A minibinder against the quinol monooxygenase YgiN

The starting design is a 64-residue minibinder that lays its sheet across helices and a strand of the target, the quinol monooxygenase YgiN from Actinomycetes. All structures and outcomes here are computed predictions, untested by experiment.

Target sequence: MSLTVIAVFDAARGKEDALRTALEAMIEPSLEEPGCLAYQPYVDPSRPGSMVIIEEWTGRDALERHFGTPHFRHVARELETLLSRPFSLRHLTDAGTPPAGQVRALRGRGREEREENEGKARGRGRGW

Starting design: MEYRERLELSEEELLEWLEERGIDPEDALEHGNAYYKDPDGNNMAANLEPLPDGTVYVYIFERR

Predicted starting complex, target first:
């Protein structure tokens, strides 16, 4: 089963352009890795220091091999000075098949009690 | 940073792991990451990947 994650990067102050350049350099070499199924960076249009990469791998072993590649290791050294914090990873489930028993009742439960933030965690559909 | 290893922890094991390293669990869970020092004094970073079943993968990197 494939593994889909979102890697989240927040640039240190004044490092936004350098971070974008470093992440752009990752695209082609990562897509050439045998276990890489998708590798798509995006920038938040209202917060240009906030960037994500939507990644899909043939499995977690492929993601770990990615961390050991020369292109990743090169960028990872740059990230030590480009990021305000370490990157983070968000696991994504298949949007077309929610887990049994866990998807229920969002409408019946959450109309009043929430601060209406539930849409942002999974707002982008499948491959995006 | 240099990748070192992946841990597979339950939620309870994660809380213990964080506390043993002096990491504030609320901050780490909110941000999905933490810096810490290992017992030899090396600078380390942890990147958290929580799963829906309660398992958390932790990817360990060494910083300079």
């Amino acid at each position: 089963m494939s593994l889909t994650v979102i890697a989240v990067f927040d640039a240190a102050r004044g490092k936004e352009d350098a971070l974008r350049t470093a992440l752009e350099a990752m695209i082609e070499p990562s897509l050439e890795e045998p276990g890489c199924l998708a590798y798509q960076p995006y920038v938040d249009p209202s917060r240009p220091g906030s960037m994500v990469i939507i990644e899909e791998w043939t499995g977690r072993d492929a993601l770990e091999r990615h961390f050991g590649t020369p292109h990743f290791r090169h960028v990872a050294r740059e990230l030590e000075t480009l990021l305000s914090r370490p990157f983070s990873l968000r696991h994504l489930t298949d949007a077309g098949t929610p887990p049994a028993g866990q998807v229920r009742a969002l409408r019946g439960r959450g109309r009043e009690e929430r601060e209406e933030n539930e849409g942002k965690a999974r707002g982008r559909g499948r491959g995006w | 940073m240099e990748y070192r290893e992946r841990l597979e922890l339950s939620e309870e094991e994660l809380l213990e792991w964080l506390e043993e390293r002096g990491i504030d669990p609320e901050d780490a869970l909110e941000h999905g990451n933490a810096y810490y020092k290992d017992p030899d004094g090396n600078n380390m970073a942890a990147n958290l990947e929580p799963l829906p079943d309660g398992t958390v993968y932790v990817y360990i990197f060494e910083r300079r």

Binder Y3, Y59 and F61 gather around target F67, with Y59 also reaching target L63 and L89, and F61 reaching target F72 and F87. Binder M1 touches F87 too. Charged residues border this hydrophobic patch: binder E2, R6, D27 and E49 form salt bridges with target R73, E64, R85 and R60, respectively. Each variant mutates the incumbent, the best binder so far, and is compared with it.

R6L+E12D is predicted to bind more tightly and becomes the incumbent. Binder R6 pairs with target E64 but also sits close to the positive target R60. Leucine gives up the salt bridge and still lies against both, so relief of repulsion is a plausible explanation. Binder position 12 makes no lasting contact either way, though its contribution is not isolated.

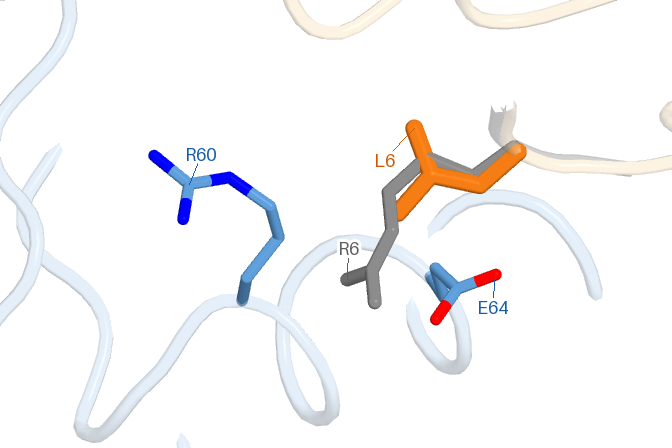
R6L beside target R60 and E64, with the old side chain gray, the new one orange and target residues blue. These views use one predicted model apiece and draw its polar contacts as dashes; the description keeps to bonds found in a majority of the models.

D27I+N47V is predicted to be beneficial, and both mutations carry forward. Binder N47 hydrogen-bonds to the backbone of target F87, whereas valine nestles against target F87, S88 and L89. Binder I27 drops the salt bridge to target R85, and binder N33 loses its hydrogen bond there. Broader packing by valine, which also suits a strand, probably outweighs these losses.

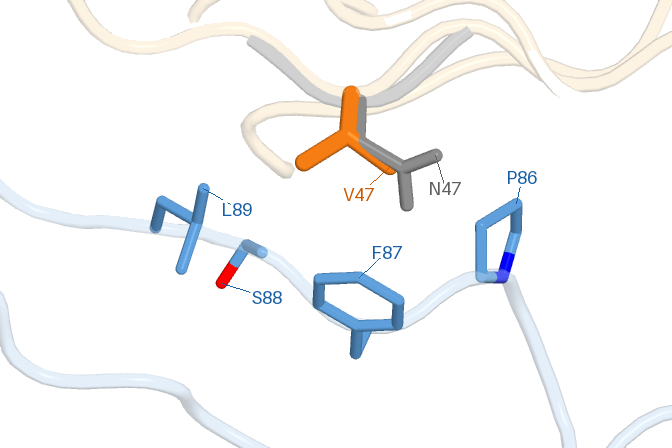
N47V with target P86, F87, S88 and L89.

L48Y+F61D is predicted to be strongly deleterious. The binder can no longer be placed reliably, so there are no new contacts to read. In the incumbent, L48 only grazes target L89, while F61 sits among target F67, F72 and F87. Putting a carboxylate into that aromatic cluster is the likelier cause.

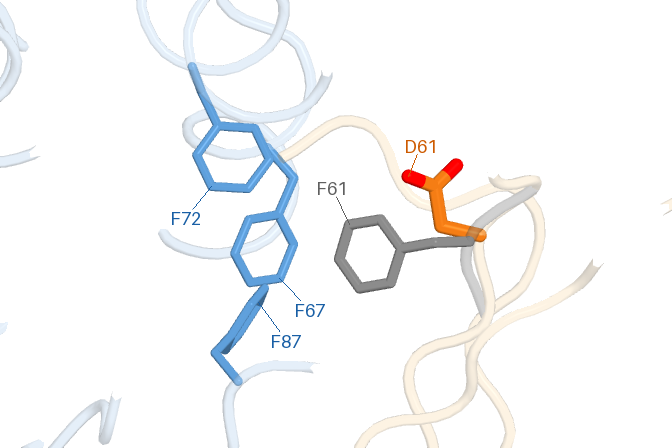
F61D overlaid on the earlier pose, with target F67, F72 and F87.

With Y59A+R63Y, the binder is predicted to bind much more weakly. Binder Y59 hydrogen-bonds to target R60 and covers target L63, F67 and L89; alanine scarcely reaches F67. Binder Y63 now rests on target E80, and binder M1 adds contact with target A76 and L79, but these gains apparently cannot replace the missing ring.

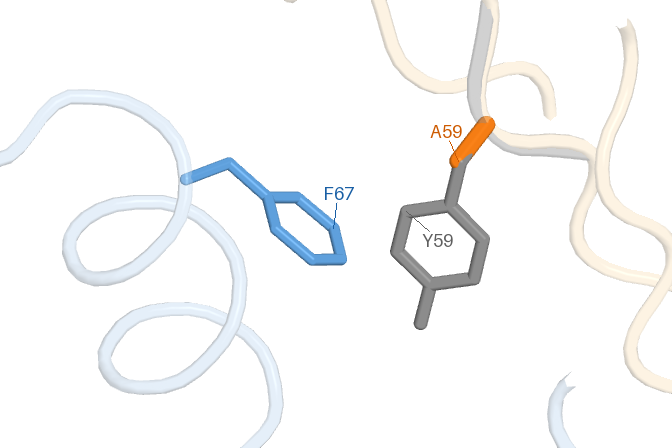
Y59A beside target F67.

M1V+L6R is predicted to bind far more weakly. Valine stays against target A76 and E80 but loses M1's backbone hydrogen bonds to them, along with its reach to target F87. Binder R6 regains both the salt bridge with target E64 and the proximity to target R60. Either mutation could account for the drop.

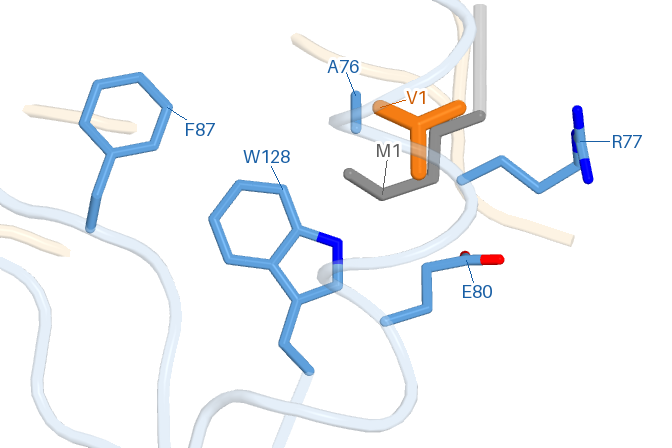
M1V with target A76, R77, E80 and F87.

The pair Y3E+L51V is predicted to be highly deleterious. Binder Y3 hydrogen-bonds to target E64 and leans on target F67. Glutamate still touches F67, but swaps the hydrogen bond for a negative charge beside E64. That looks like the main cost, since binder V51 keeps the leucine's contact with target H91.

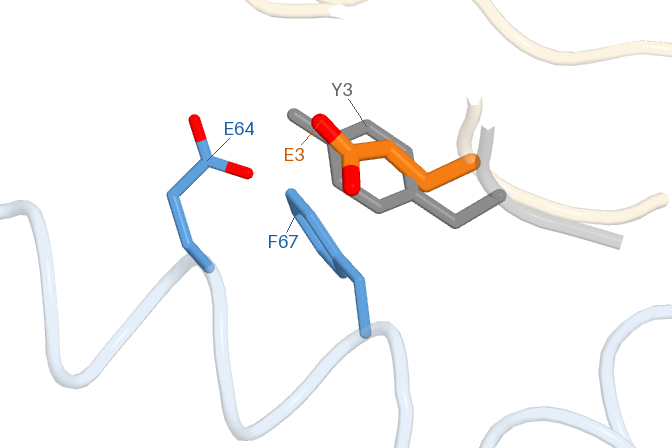
Y3E next to target E64 and F67.

L14T+I27D+Y35E is predicted to bind more tightly and takes over as the incumbent. Binder D27 restores the salt bridge to target R85, which suggests that the earlier gain came from V47 rather than I27. Binder E35 lies against target P86 as the tyrosine did, and its charge may suit the neighborhood of R85. Binder position 14 has no persistent contact. No single mutation can be given the credit.

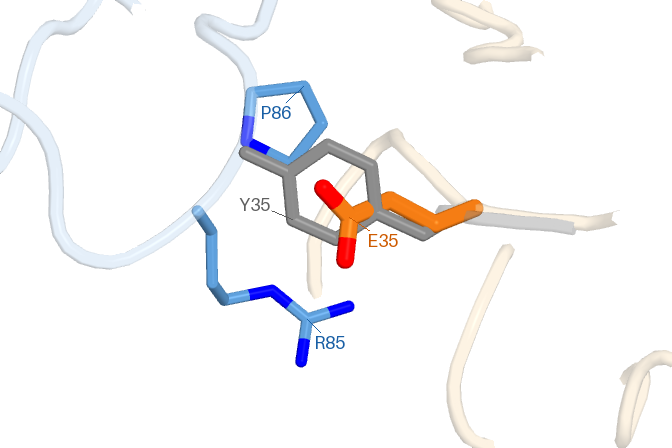
Y35E with target R85 and P86.

L29V+L51F is predicted to be deleterious. Binder F51 keeps the contact with target H91 and extends to target R60, while binder E49 loses its hydrogen bond to H91. The larger ring may be crowding this polar corner. Binder position 29, previously without a stable contact, just brushes target R90.

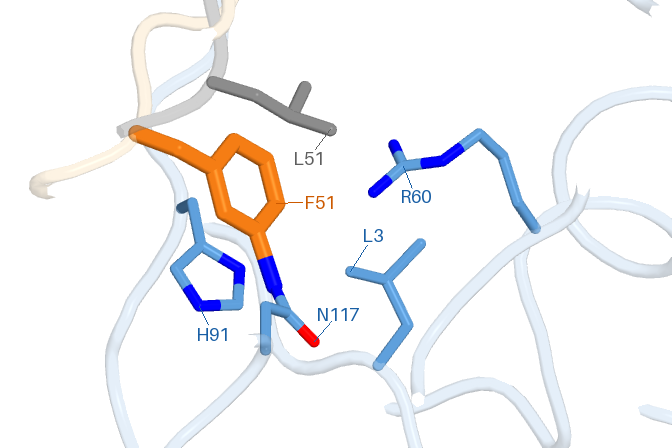
L51F among target L3, R60 and H91.

For M1I+H31E, the prediction is much weaker binding. Isoleucine preserves the backbone hydrogen bonds to target A76 and E80 but, like valine, misses target F87. Binder E31 turns the histidine's packing against target R85 into a salt bridge, and the binder shifts, with its E30 gaining a backbone hydrogen bond to target R90. Methionine's reach may matter, although the shift complicates the reading.

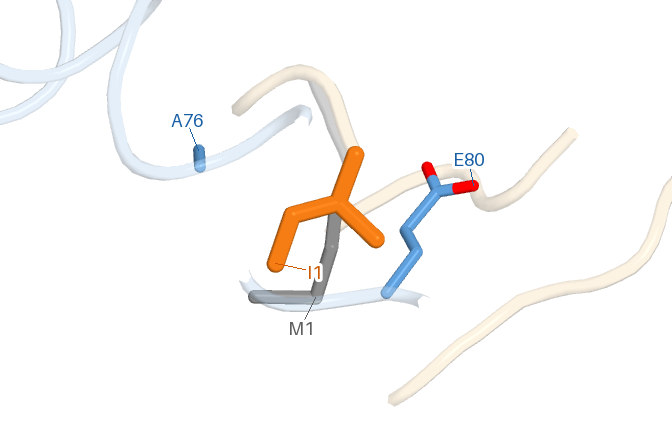
M1I beside target A76 and E80.

Y3I+H31R is predicted to be strongly deleterious. Isoleucine retains contact with target F67 but neither touches nor hydrogen-bonds to target E64. Binder R31 rests against target R85 as histidine did, and binder R64 gains packing with target E80. Both replacements of Y3 lose the bond to E64, hinting that its hydroxyl matters, though neither is tested alone.

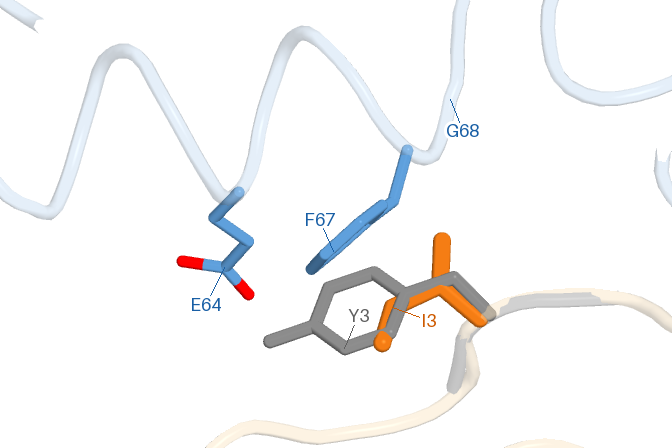
Y3I with target E64, F67 and G68.

The variant E2R+H31R+N33Q is predicted to bind more weakly. Binder R2 replaces a salt bridge to target R73 with a like charge, and binder R31 brings another close to target R85. Binder Q33 keeps the hydrogen bond to the backbone of target P86 but only packs against R85, where the incumbent's N33 hydrogen-bonds. Repulsion and the lost bond may both contribute.

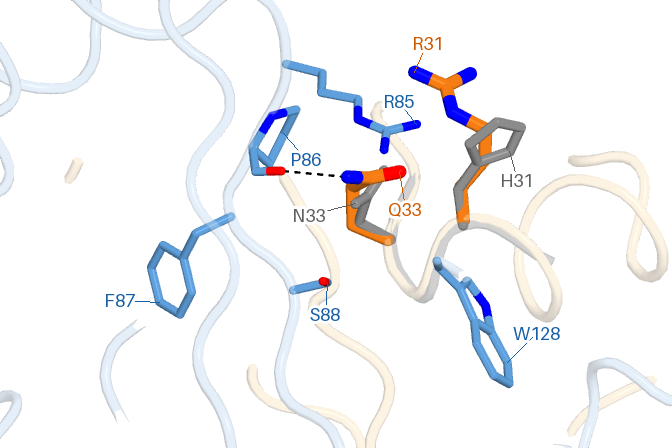
N33Q and H31R with target R85, P86, F87 and S88.

L51S+Y59F is predicted to be deleterious. Phenylalanine still covers target L63, F67 and L89 and touches target R60, but has no hydroxyl to bond with it. Binder S51 all but loses target H91. The penalty is smaller than in the variant carrying Y59A, consistent with the ring doing much of the work.

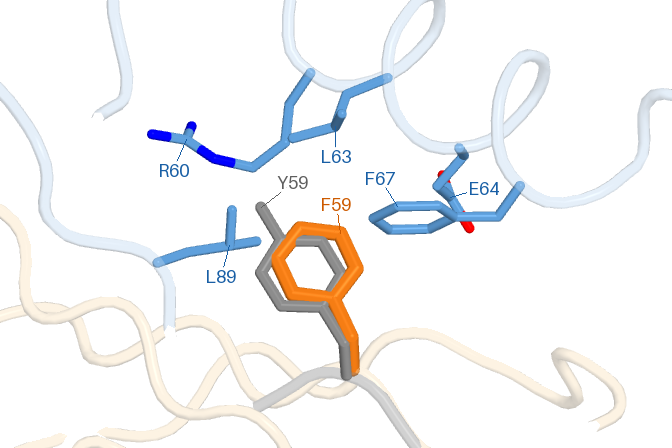
Y59F among target R60, L63, E64, F67 and L89.

G32E+Y59D is predicted to bind far more weakly. Binder position 32 goes from skimming target F87 and S88 to a salt bridge with target R90, and binder D59 pairs with target R60. However, the tyrosine's packing against target L63, F67 and L89 disappears, as does binder Y3's hydrogen bond to target E64. New ion pairs seem a poor exchange for hydrophobic burial here.

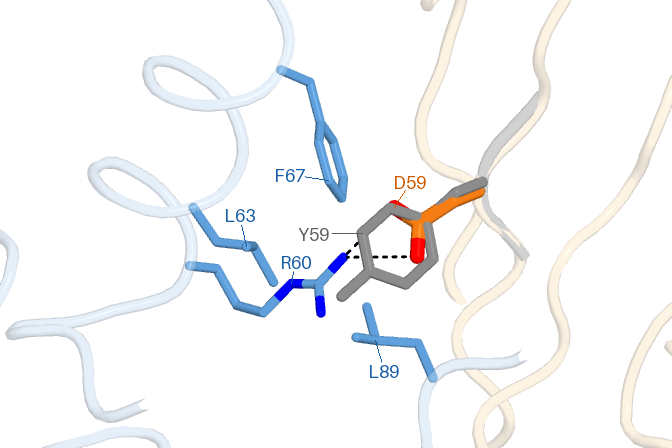
Y59D with target R60, L63, F67 and L89.

Together, E35W+E49F+P50A are predicted to be highly deleterious. Binder F49 meets target V5, L89, R90 and H91, but forfeits the salt bridge to target R60 and the hydrogen bond to H91. Binder W35 adds contact with target R85, and binder position 50 remains marginal. The pose moves, with binder E2 losing its bridge to target R73, and binder Y59 its bond to R60 and contact with target L63. E49 may help hold the sheet in position.

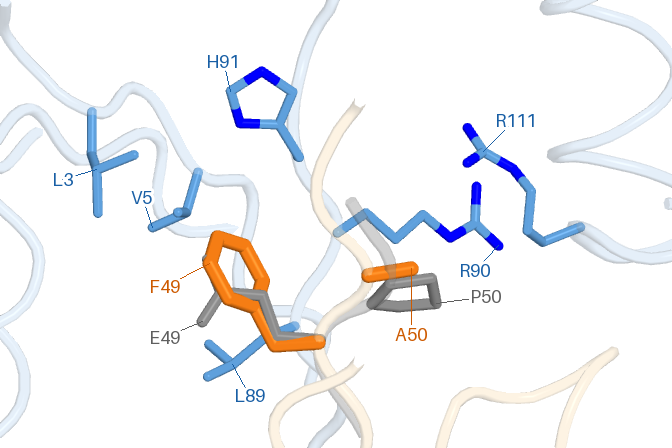
E49F and P50A with target L3, V5, L89, R90 and H91.

H31R+Y59F is predicted to bind more weakly. Binder F59 again keeps the hydrophobic contacts without the hydrogen bond to target R60, binder R31 stays against target R85, and the binder settles somewhat differently. This fits a useful role for the hydroxyl, but every variant containing H31R also loses ground, so the effects cannot be separated.

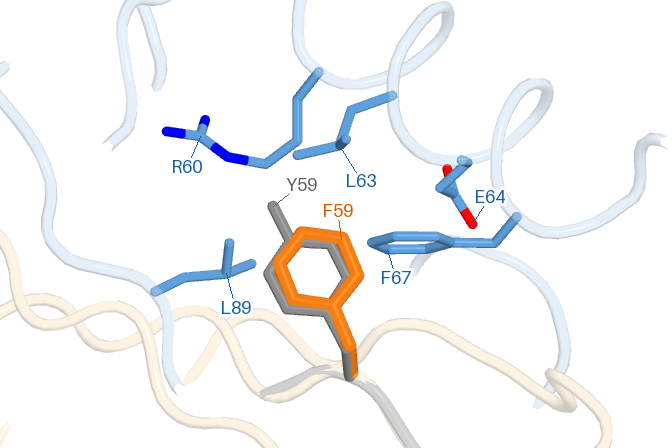
Y59F beside target R60, L63, E64, F67 and L89.

With N33I+P52A+R63G, binding is predicted to be much weaker. Binder I33 lies against target R85, P86 and S88 but lacks asparagine's hydrogen bonds. Binder A52 loses proline's contact with target T93, while binder position 63 still hardly meets target E80. The binder moves, its H31 leaves R85, and its R64 loses a backbone hydrogen bond to E80. The cost is probably spread over these losses.

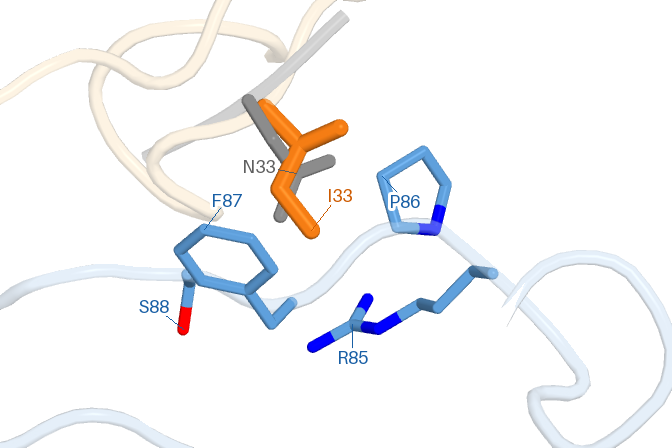
N33I with target R85, P86, F87 and S88.

The best design overall is the incumbent produced by L14T+I27D+Y35E. It differs from the start by R6L+E12D+L14T+Y35E+N47V and is predicted to bind much more tightly, with a confidently modelled interface.

Final design: MEYRELLELSEDETLEWLEERGIDPEDALEHGNAEYKDPDGNNMAAVLEPLPDGTVYVYIFERR

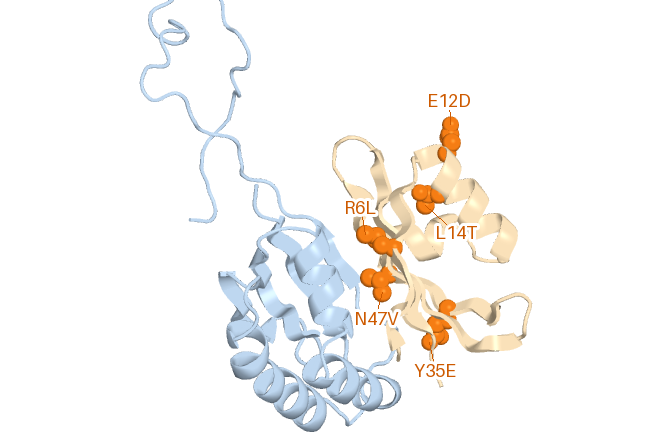
The final complex, with the target pale blue, the binder pale orange and side chains that differ from the start as orange spheres.

The predictions favor a binder that covers the target's hydrophobic patch of L63, F67, F72, F87 and L89, using aromatic rings at binder positions 3, 59 and 61, methionine at 1 and valine at 47. Tyrosine appears preferable at 3 and 59, where it also hydrogen-bonds to target E64 and R60, and neutral leucine at binder position 6 suits the spot beside those opposite charges. Around the patch, they favor acidic binder residues at 2, 27 and 49, facing target R73, R85 and R60, with binder N33 bonding to target R85 and P86, and binder L51 and P52 resting on target H91 and T93.

Because the mutations come in groups, these preferences are inferences. The predictions argue against shrinking or charging the central aromatics, placing like charges beside target E64 or the target's arginines, and trading the polar bonds of binder N33 and E49 for extra hydrophobic contact.